# Mutating an antibody against a DUF4351 protein

The target is a DUF4351 domain-containing protein from Rosistilla oblonga, possibly just one domain of it. Its site is mostly helical, with a short loop, and mixes acidic and hydrophobic side chains.

Target sequence: MPTIAEEWKEEGRQEGRQEGRQEGAMIGQVLAYQQFLGRPTSGEEALLAMESGELRALFQQLDAEFRKLRR

Starting antibody Fv: VH: EVQLVESGGGLVQPGGSLRLSCAASGFTVSDRSIHWVRQAPGKGLEWVASIRASVGSTYYADSVKGRFTISADTSKNTAYLQMNSLRAEDTAVYYCARQGDSDSGGDFHYWGQGTLVTVSS VL: DIQMTQSPSSLSASVGDRVTITCRASQSSVIGLAWYQQKPGKAPKLLIYSFSNLASGVPSRFSGSRSGTDFTLTISSLQPEDFATYYCQQLGIDLLRTFGQGTKVEIK

This is the structural model for those sequences.
Amino acid sequence: MPTIAEEWKEEGRQEGRQEGRQEGAMIGQVLAYQQFLGRPTSGEEALLAMESGELRALFQQLDAEFRKLRR
Amino acid sequence: EVQLVESGGGLVQPGGSLRLSCAASGFTVSDRSIHWVRQAPGKGLEWVASIRASVGSTYYADSVKGRFTISADTSKNTAYLQMNSLRAEDTAVYYCARQGDSDSGGDFHYWGQGTLVTVSS
Amino acid sequence: DIQMTQSPSSLSASVGDRVTITCRASQSSVIGLAWYQQKPGKAPKLLIYSFSNLASGVPSRFSGSRSGTDFTLTISSLQPEDFATYYCQQLGIDLLRTFGQGTKVEIK
Repeated sequence: MPTIAEEWKEEGRQEGRQEGRQEGAMIGQVLAYQQFLGRPTSGEEALLAMESGELRALFQQLDAEFRKLRR
Repeated sequence: EVQLVESGGGLVQPGGSLRLSCAASGFTVSDRSIHWVRQAPGKGLEWVASIRASVGSTYYADSVKGRFTISADTSKNTAYLQMNSLRAEDTAVYYCARQGDSDSGGDFHYWGQGTLVTVSS
Repeated sequence: DIQMTQSPSSLSASVGDRVTITCRASQSSVIGLAWYQQKPGKAPKLLIYSFSNLASGVPSRFSGSRSGTDFTLTISSLQPEDFATYYCQQLGIDLLRTFGQGTKVEIK
């Protein structure tokens, strides 16, 4: 049976993997929106350097702009 | 509680070098982006450099690119600004800063007290 | 780099006045905008982040707005503690940041 410490270590690893997948998916969505909207992009490397809050704020801005173009 | 404490400022001649330290407490320095912002006496604020140590990214203002290097040492929970080839226009109070905890657009919520760098012949 | 042109450079106002301060970005690639208050000898204090969000502990008389590349800080009813210098700060898509030149708000 794992100890409490072993459980905490595994929870940390799972959280890191999930956060990486979520950031990667959001980066892809941001890139797609920038390309569709004809917006400037600094590319994937700059998006990877953003803090999660910055990336989410950018996604929300682009998503709102995209939705305004739809019927 | 999040705190940032700068040190290492002083008087230096043009062309000289100086290293500033930003000691962090209340968070791990590699978990967040750390920024340097300077203010020349009687002047406005100027962003200088940023590091996100967990991904190895660094960014610099054009005015310091090639002369300044930002770094972090997680074991000491400290960020650094190595300043080389110093010029008179680098004279300023240097602050380190960190973004807030909420969804942000690059805001600087936490600031140190600043350390003065004087570049004078 | 994106240039931030802040206006006015200074203003005089009375307690209770409505005050507006404007920043204009030279490019449309701004992805974040913050406003700071600074008093002499002190580090800046964050007021507004992400264009219009009020920072924790900041009074509701402060507000921020955006119209294209124009950004406005408004103080709806100026208080004695609001006499200070104010700065805008942008985040560009390239992760570079710039500040406006500052606006000094003085008591009339």

Antibody residues are marked HC (heavy chain) or LC (light chain) and numbered sequentially along each chain; unmarked residues are the target's. All structures and binding outcomes here are computed, not measured. Each mutant is built on the running best and compared with it.

## LC V30H/L95T

What do histidine in CDR-L1 and threonine in CDR-L3 do?

Result: Predicted affinity falls. LC V30 only grazes Q61, whereas LC L95 rests on A46, A49 and M50. Threonine may cover that patch less well, but the mutant cannot be placed reliably, so the cause is uncertain.

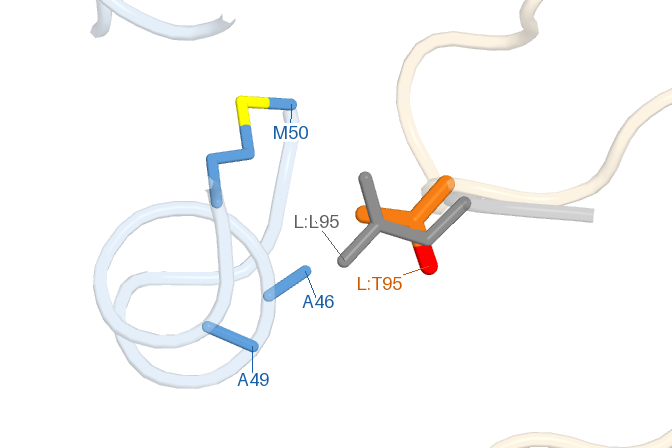
LC L95T beside A46, A49 and M50, with the old side chain gray, the new one orange and target residues blue. In every panel, a dashed line is a polar contact in that particular model; the text follows the consensus of the predictions, so the two can differ.

## HC R52I/G106S

How do isoleucine in CDR-H2 and serine in CDR-H3 fare?

Result: Predicted affinity falls sharply, and no dependable pose emerges. HC R52 forms a salt bridge with E23 and hydrogen-bonds to the L48 and M50 backbone, which an isoleucine side chain cannot do. Crowding near E54, which HC G106 brushes, could also contribute.

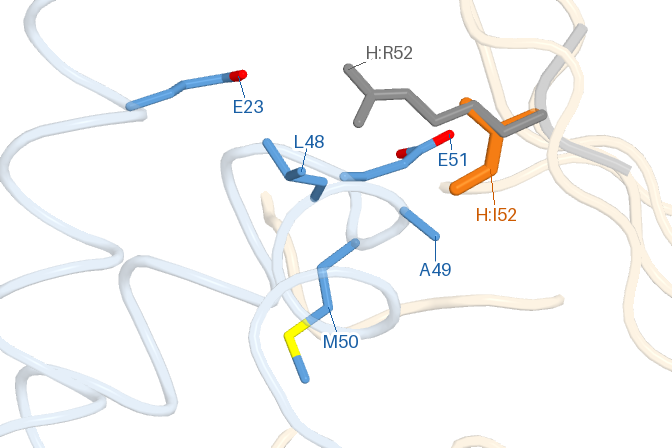
HC R52I, overlaid on the earlier pose, near E23, L48 and M50.

## HC R32V/Y59E

What follows from valine in CDR-H1 and glutamate in CDR-H2?

Result: There is a large fall in predicted affinity, with the binding mode unresolved. Valine cannot keep the salt bridge from HC R32 to E51. Glutamate replaces a ring lying on A49 and may be repelled by this acidic surface.

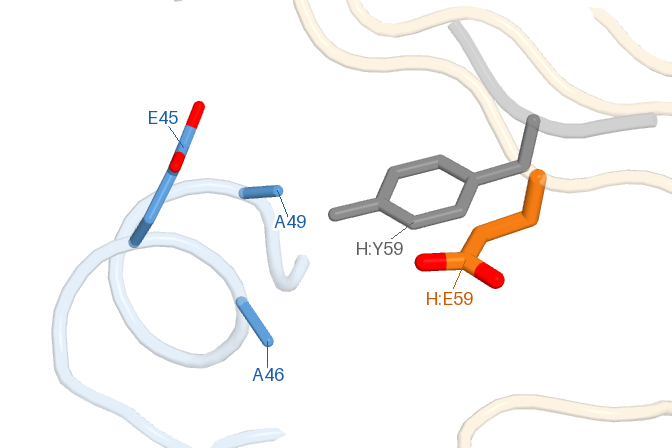
HC Y59E with E45, A46 and A49.

## HC Q99H/G106R

How does CDR-H3 respond to histidine and arginine?

Result: Predicted affinity falls. HC Q99 touches and hydrogen-bonds to E54, and HC G106 lies close by. Arginine might complement that acid, but the larger side chains may not fit; the pose is too uncertain to tell.

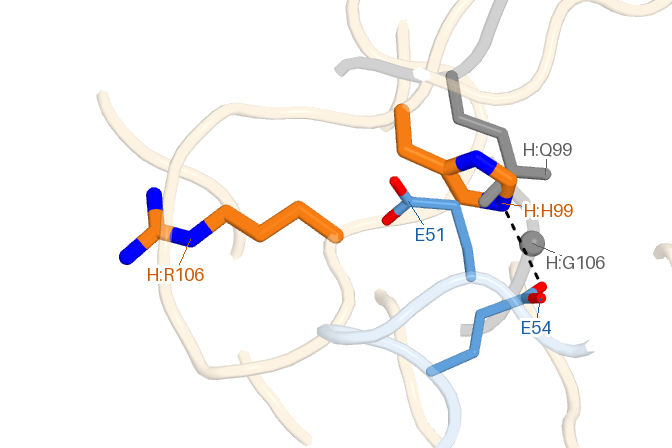
HC Q99H/G106R with E51 and E54.

## HC S104D / LC L95K

What happens when CDR-H3 and CDR-L3 each gain a charge?

Result: Predicted affinity falls steeply, leaving no trustworthy pose. HC S104 skims G53, E54 and A57, so aspartate could bring like charges together. Lysine puts a charge where LC L95 covers nonpolar A46, A49 and M50.

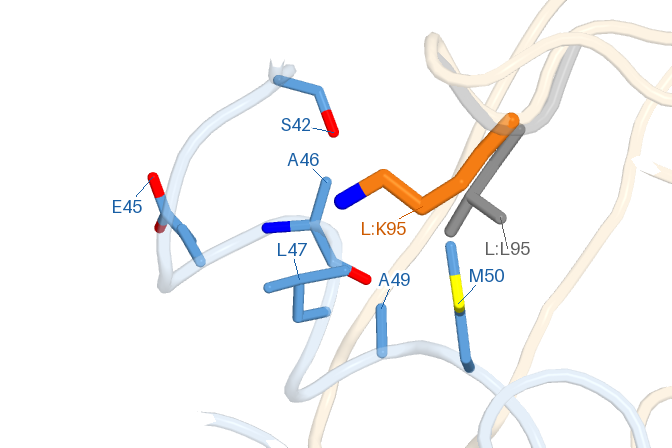
LC L95K, overlaid on the earlier pose, near A46, A49 and M50.

## LC L91F/L95N

What comes of phenylalanine and asparagine in CDR-L3?

Result: Predicted affinity rises, and this mutant becomes the running best. LC F91 keeps the leucine's contact with E54 and also reaches M50, a good partner for an aromatic ring. LC N95 retains only A46, while HC Y59 gains a hydrogen bond to the A46 backbone. The mutations may work together, with the ring taking over M50.

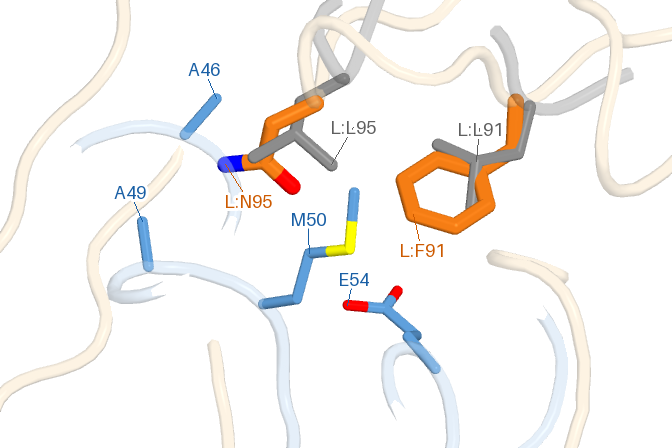
LC L91F/L95N with A46, A49, M50 and E54.

## HC R52K / LC N95S

How do lysine in CDR-H2 and serine in CDR-L3 compare?

Result: Predicted affinity holds about steady, so the running best stays. HC K52 preserves the E23 salt bridge and the bonds to the L48 and M50 backbone. LC S95 hydrogen-bonds to the A46 backbone and touches M50, perhaps offsetting losses such as the salt bridge from HC D103 to R56.

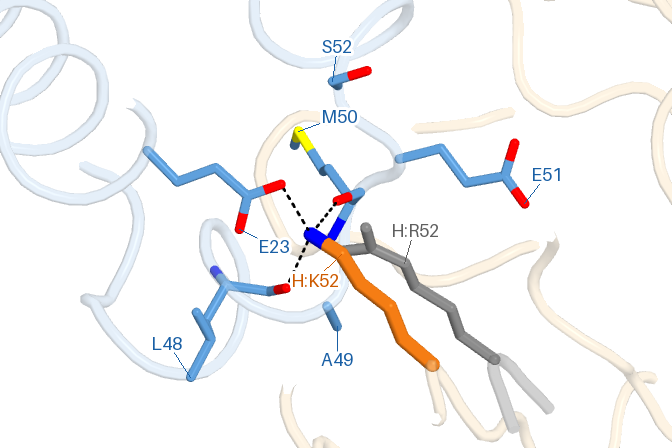
HC R52K with E23, L48 and M50.

## HC S33G / LC N95K

What is the effect of glycine in CDR-H1 and lysine in CDR-L3?

Result: A steep fall in predicted affinity follows, with no reliable placement. Glycine removes the HC S33 side chain that sits against E51. Lysine at LC 95 again accompanies a large loss, suggesting a poor fit beside A46, though it is never tested alone.

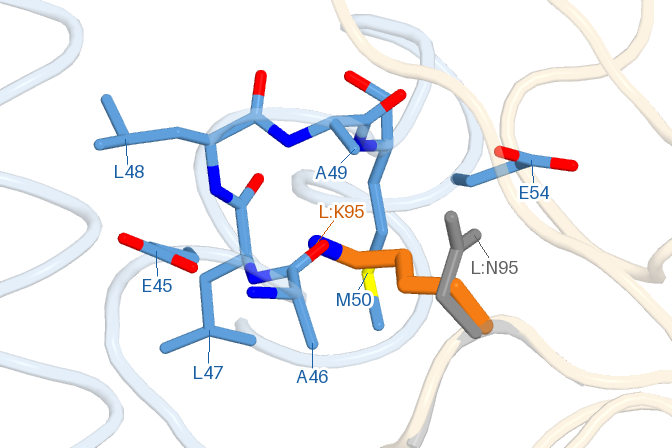
LC N95K, overlaid on the earlier pose, near A46, A49 and M50.

## HC R32K / LC F91H

What do lysine in CDR-H1 and histidine in CDR-L3 change?

Result: Predicted affinity is essentially level, and neither mutation is kept. HC K32 maintains the E51 salt bridge. LC H91 makes little contact with M50 and E54, and HC R52 trades E23 for the A49 backbone and E51. That rearrangement may compensate for the looser ring.

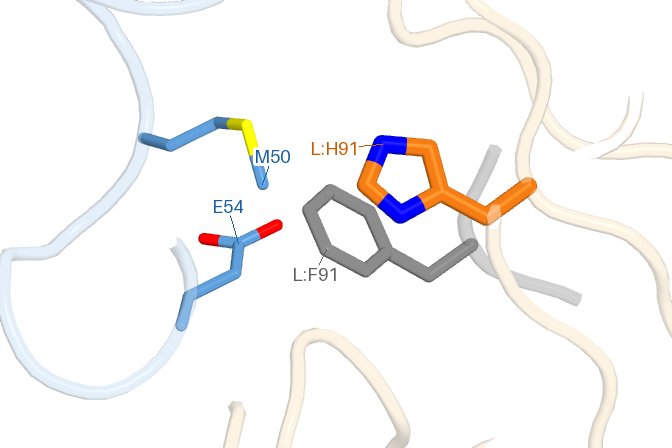
LC F91H with M50 and E54.

## HC R52K / LC N95L

What if the CDR-H2 lysine is paired with leucine in CDR-L3?

Result: Predicted affinity falls far. LC L95 contacts A46 and M50, but HC K52 now misses E23 and the L48 backbone. This mutant differs from HC R52K / LC N95S only at LC 95, so serine is favored over leucine in this setting, perhaps because bulk there displaces CDR-H2.

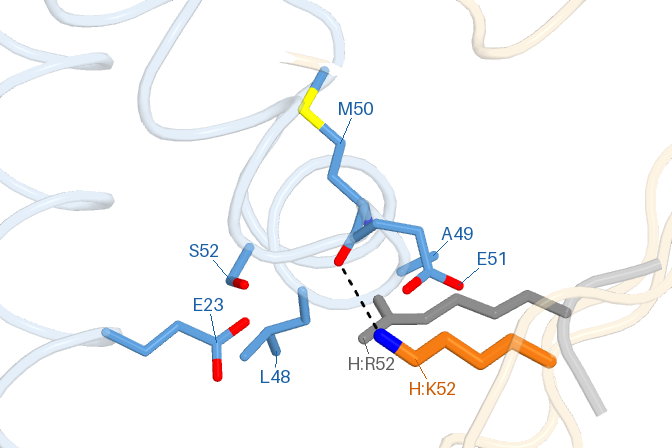
HC R52K with E23, L48, A49 and M50.

## HC Q99L/G105P

How do leucine and proline in CDR-H3 fare?

Result: Predicted affinity rises, giving a new running best. HC L99 lies against E51 as well as E54, whose side chains have nonpolar stems. HC P105 meets E54 and A57, where glycine had no steady contact, and the HC G106 backbone gains a hydrogen bond to E54. Closer packing and a stiffer loop may both help.

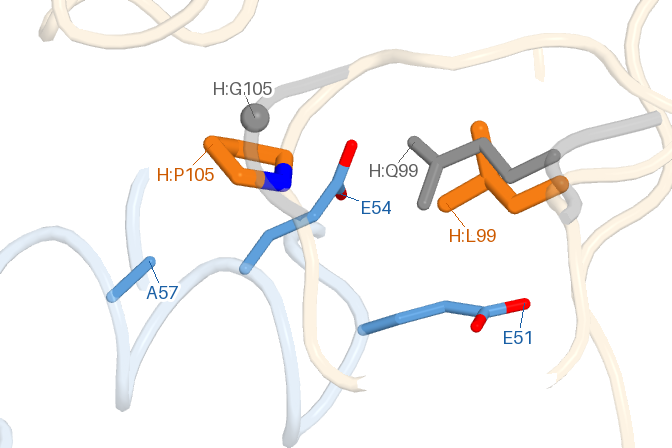
HC Q99L/G105P with E51, E54 and A57.

## HC R32L/G106N

What follows from leucine in CDR-H1 and asparagine in CDR-H3?

Result: Predicted affinity falls heavily. HC L32 still touches E51 but cannot form the salt bridge, while HC N106 touches E54 without the glycine's backbone hydrogen bond. HC R52 also loses E23. Simple contact seems a poor substitute for these polar bonds.

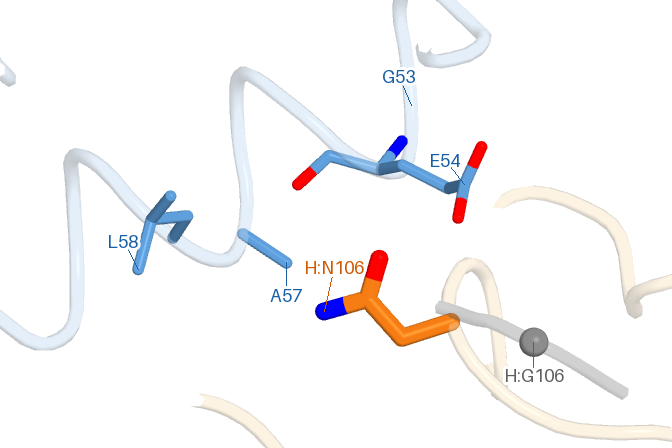
HC G106N with G53, E54 and A57.

## HC D107A / LC I93P

What do alanine in CDR-H3 and proline in CDR-L3 do?

Result: Predicted affinity rises, and the running best takes on both mutations. LC P93 keeps the backbone hydrogen bond to S42 and rests on L58 instead of P40. The LC V30 backbone gains a bond to Q61, although HC D103 loses its R56 salt bridge. HC 107 has no steady target contact before or after, so any benefit there is presumably indirect.

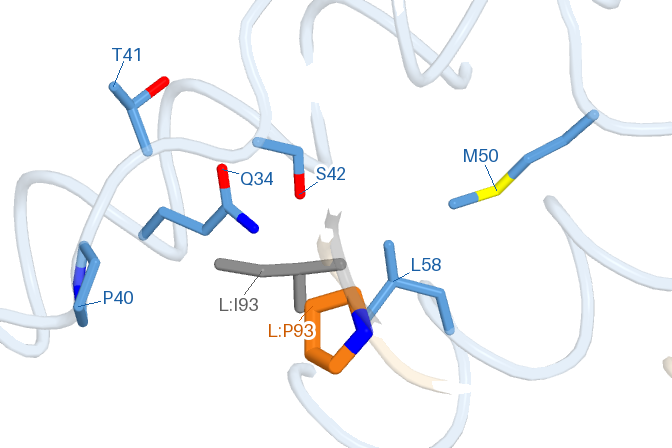
LC I93P with P40, S42 and L58.

## LC S29D/R97Y

How do aspartate in CDR-L1 and tyrosine in CDR-L3 compare?

Result: Predicted affinity falls. LC Y97 touches and hydrogen-bonds to E54 but gives up the arginine's salt bridge, and LC N95 loses A46 and M50. LC D29 stays peripheral, grazing R39 and Q61, so the lost charge pair is the likelier cause.

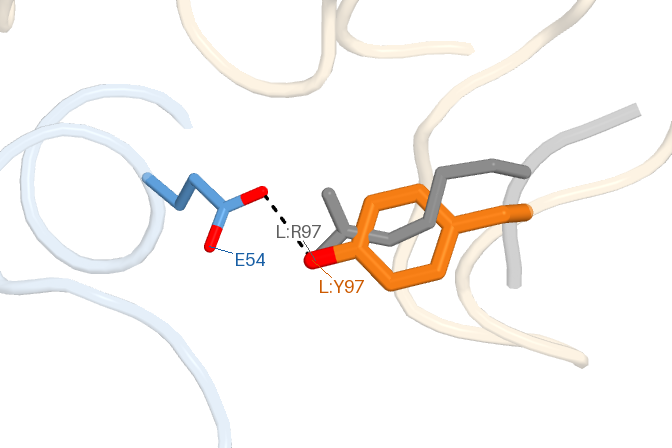
LC R97Y with E54.

## LC I31L/R97N

What comes of leucine in CDR-L1 and asparagine in CDR-L3?

Result: Predicted affinity falls sharply, and the pose is uncertain. Neutral, short asparagine cannot replace the salt bridge from LC R97 to E54. Leucine's different branching may also disturb the fit of LC 31 against A57 and L58.

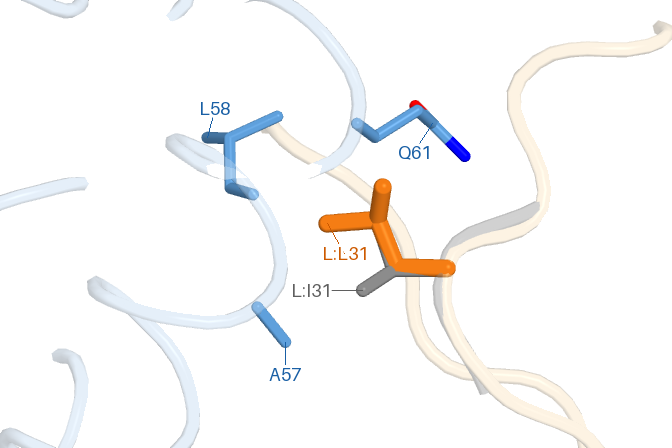
LC I31L, overlaid on the earlier pose, near A57, L58 and Q61.

## HC S57L / LC F91K

What is the effect of leucine in CDR-H2 and lysine in CDR-L3?

Result: Predicted affinity falls despite new contacts. HC L57 adds E45 to A49, and LC K91 keeps M50 while forming a salt bridge with E54. However, HC R52 loses E23 and HC S33 loses its side-chain hydrogen bond to E51, which may outweigh the gains.

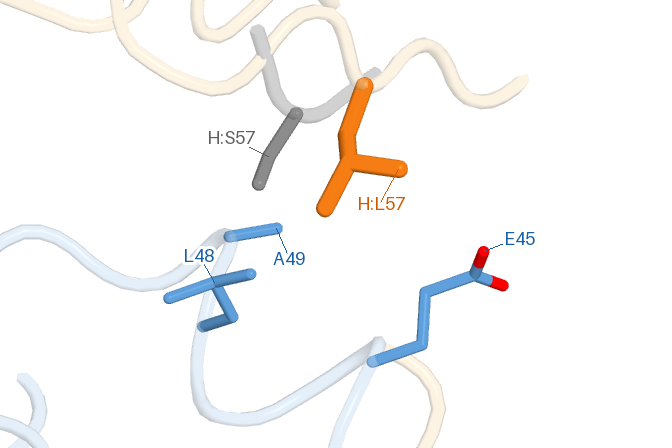
HC S57L with E45, L48 and A49.

## HC S33G/R52P

How do glycine in CDR-H1 and proline in CDR-H2 fare?

Result: The fall in predicted affinity is large. HC G33 holds E51 only through its backbone. HC P52 merely brushes A49, without the arginine's bonds to E23, L48 and M50. Both losses probably matter.

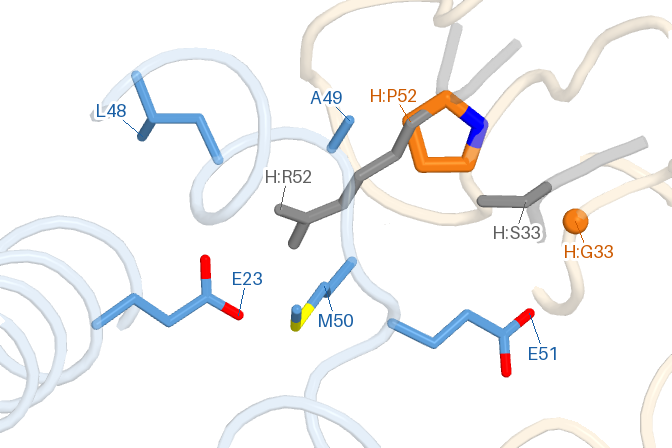
HC S33G/R52P with E23, L48, M50 and E51.

## What this target wants

The overall best carries HC Q99L/G105P/D107A and LC L91F/I93P/L95N. Its modelled interface is confident, and its predicted affinity is far above the start's.

Final sequence: VH: EVQLVESGGGLVQPGGSLRLSCAASGFTVSDRSIHWVRQAPGKGLEWVASIRASVGSTYYADSVKGRFTISADTSKNTAYLQMNSLRAEDTAVYYCARLGDSDSPGAFHYWGQGTLVTVSS VL: DIQMTQSPSSLSASVGDRVTITCRASQSSVIGLAWYQQKPGKAPKLLIYSFSNLASGVPSRFSGSRSGTDFTLTISSLQPEDFATYYCQQFGPDNLRTFGQGTKVEIK

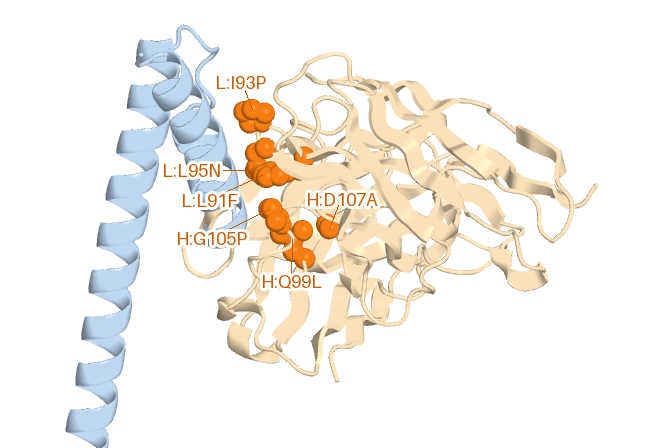
The final complex, with the target pale blue, the antibody pale orange and side chains changed from the start as orange spheres.

Since mutations come in pairs, individual preferences are inferences. The predictions favor positive charges at HC 32 for E51, HC 52 for E23 and the nearby backbone, and LC 97 for E54. Arginine serves at each, and lysine can be tolerated at the heavy-chain positions. HC S33 and the HC G106 backbone add hydrogen bonds to E51 and E54.

Around these, the predictions favor close packing: HC L99 and HC P105 over E54, an aromatic LC 91 on M50, LC I31 and LC P93 on L58, and HC Y59 over A46 and A49. LC 95 appears to suit asparagine or serine.

They argue against removing the positive charges, stripping the HC 33 side chain, enlarging HC G106, placing lysine at LC 95, or adding acids at HC 59 and HC 104.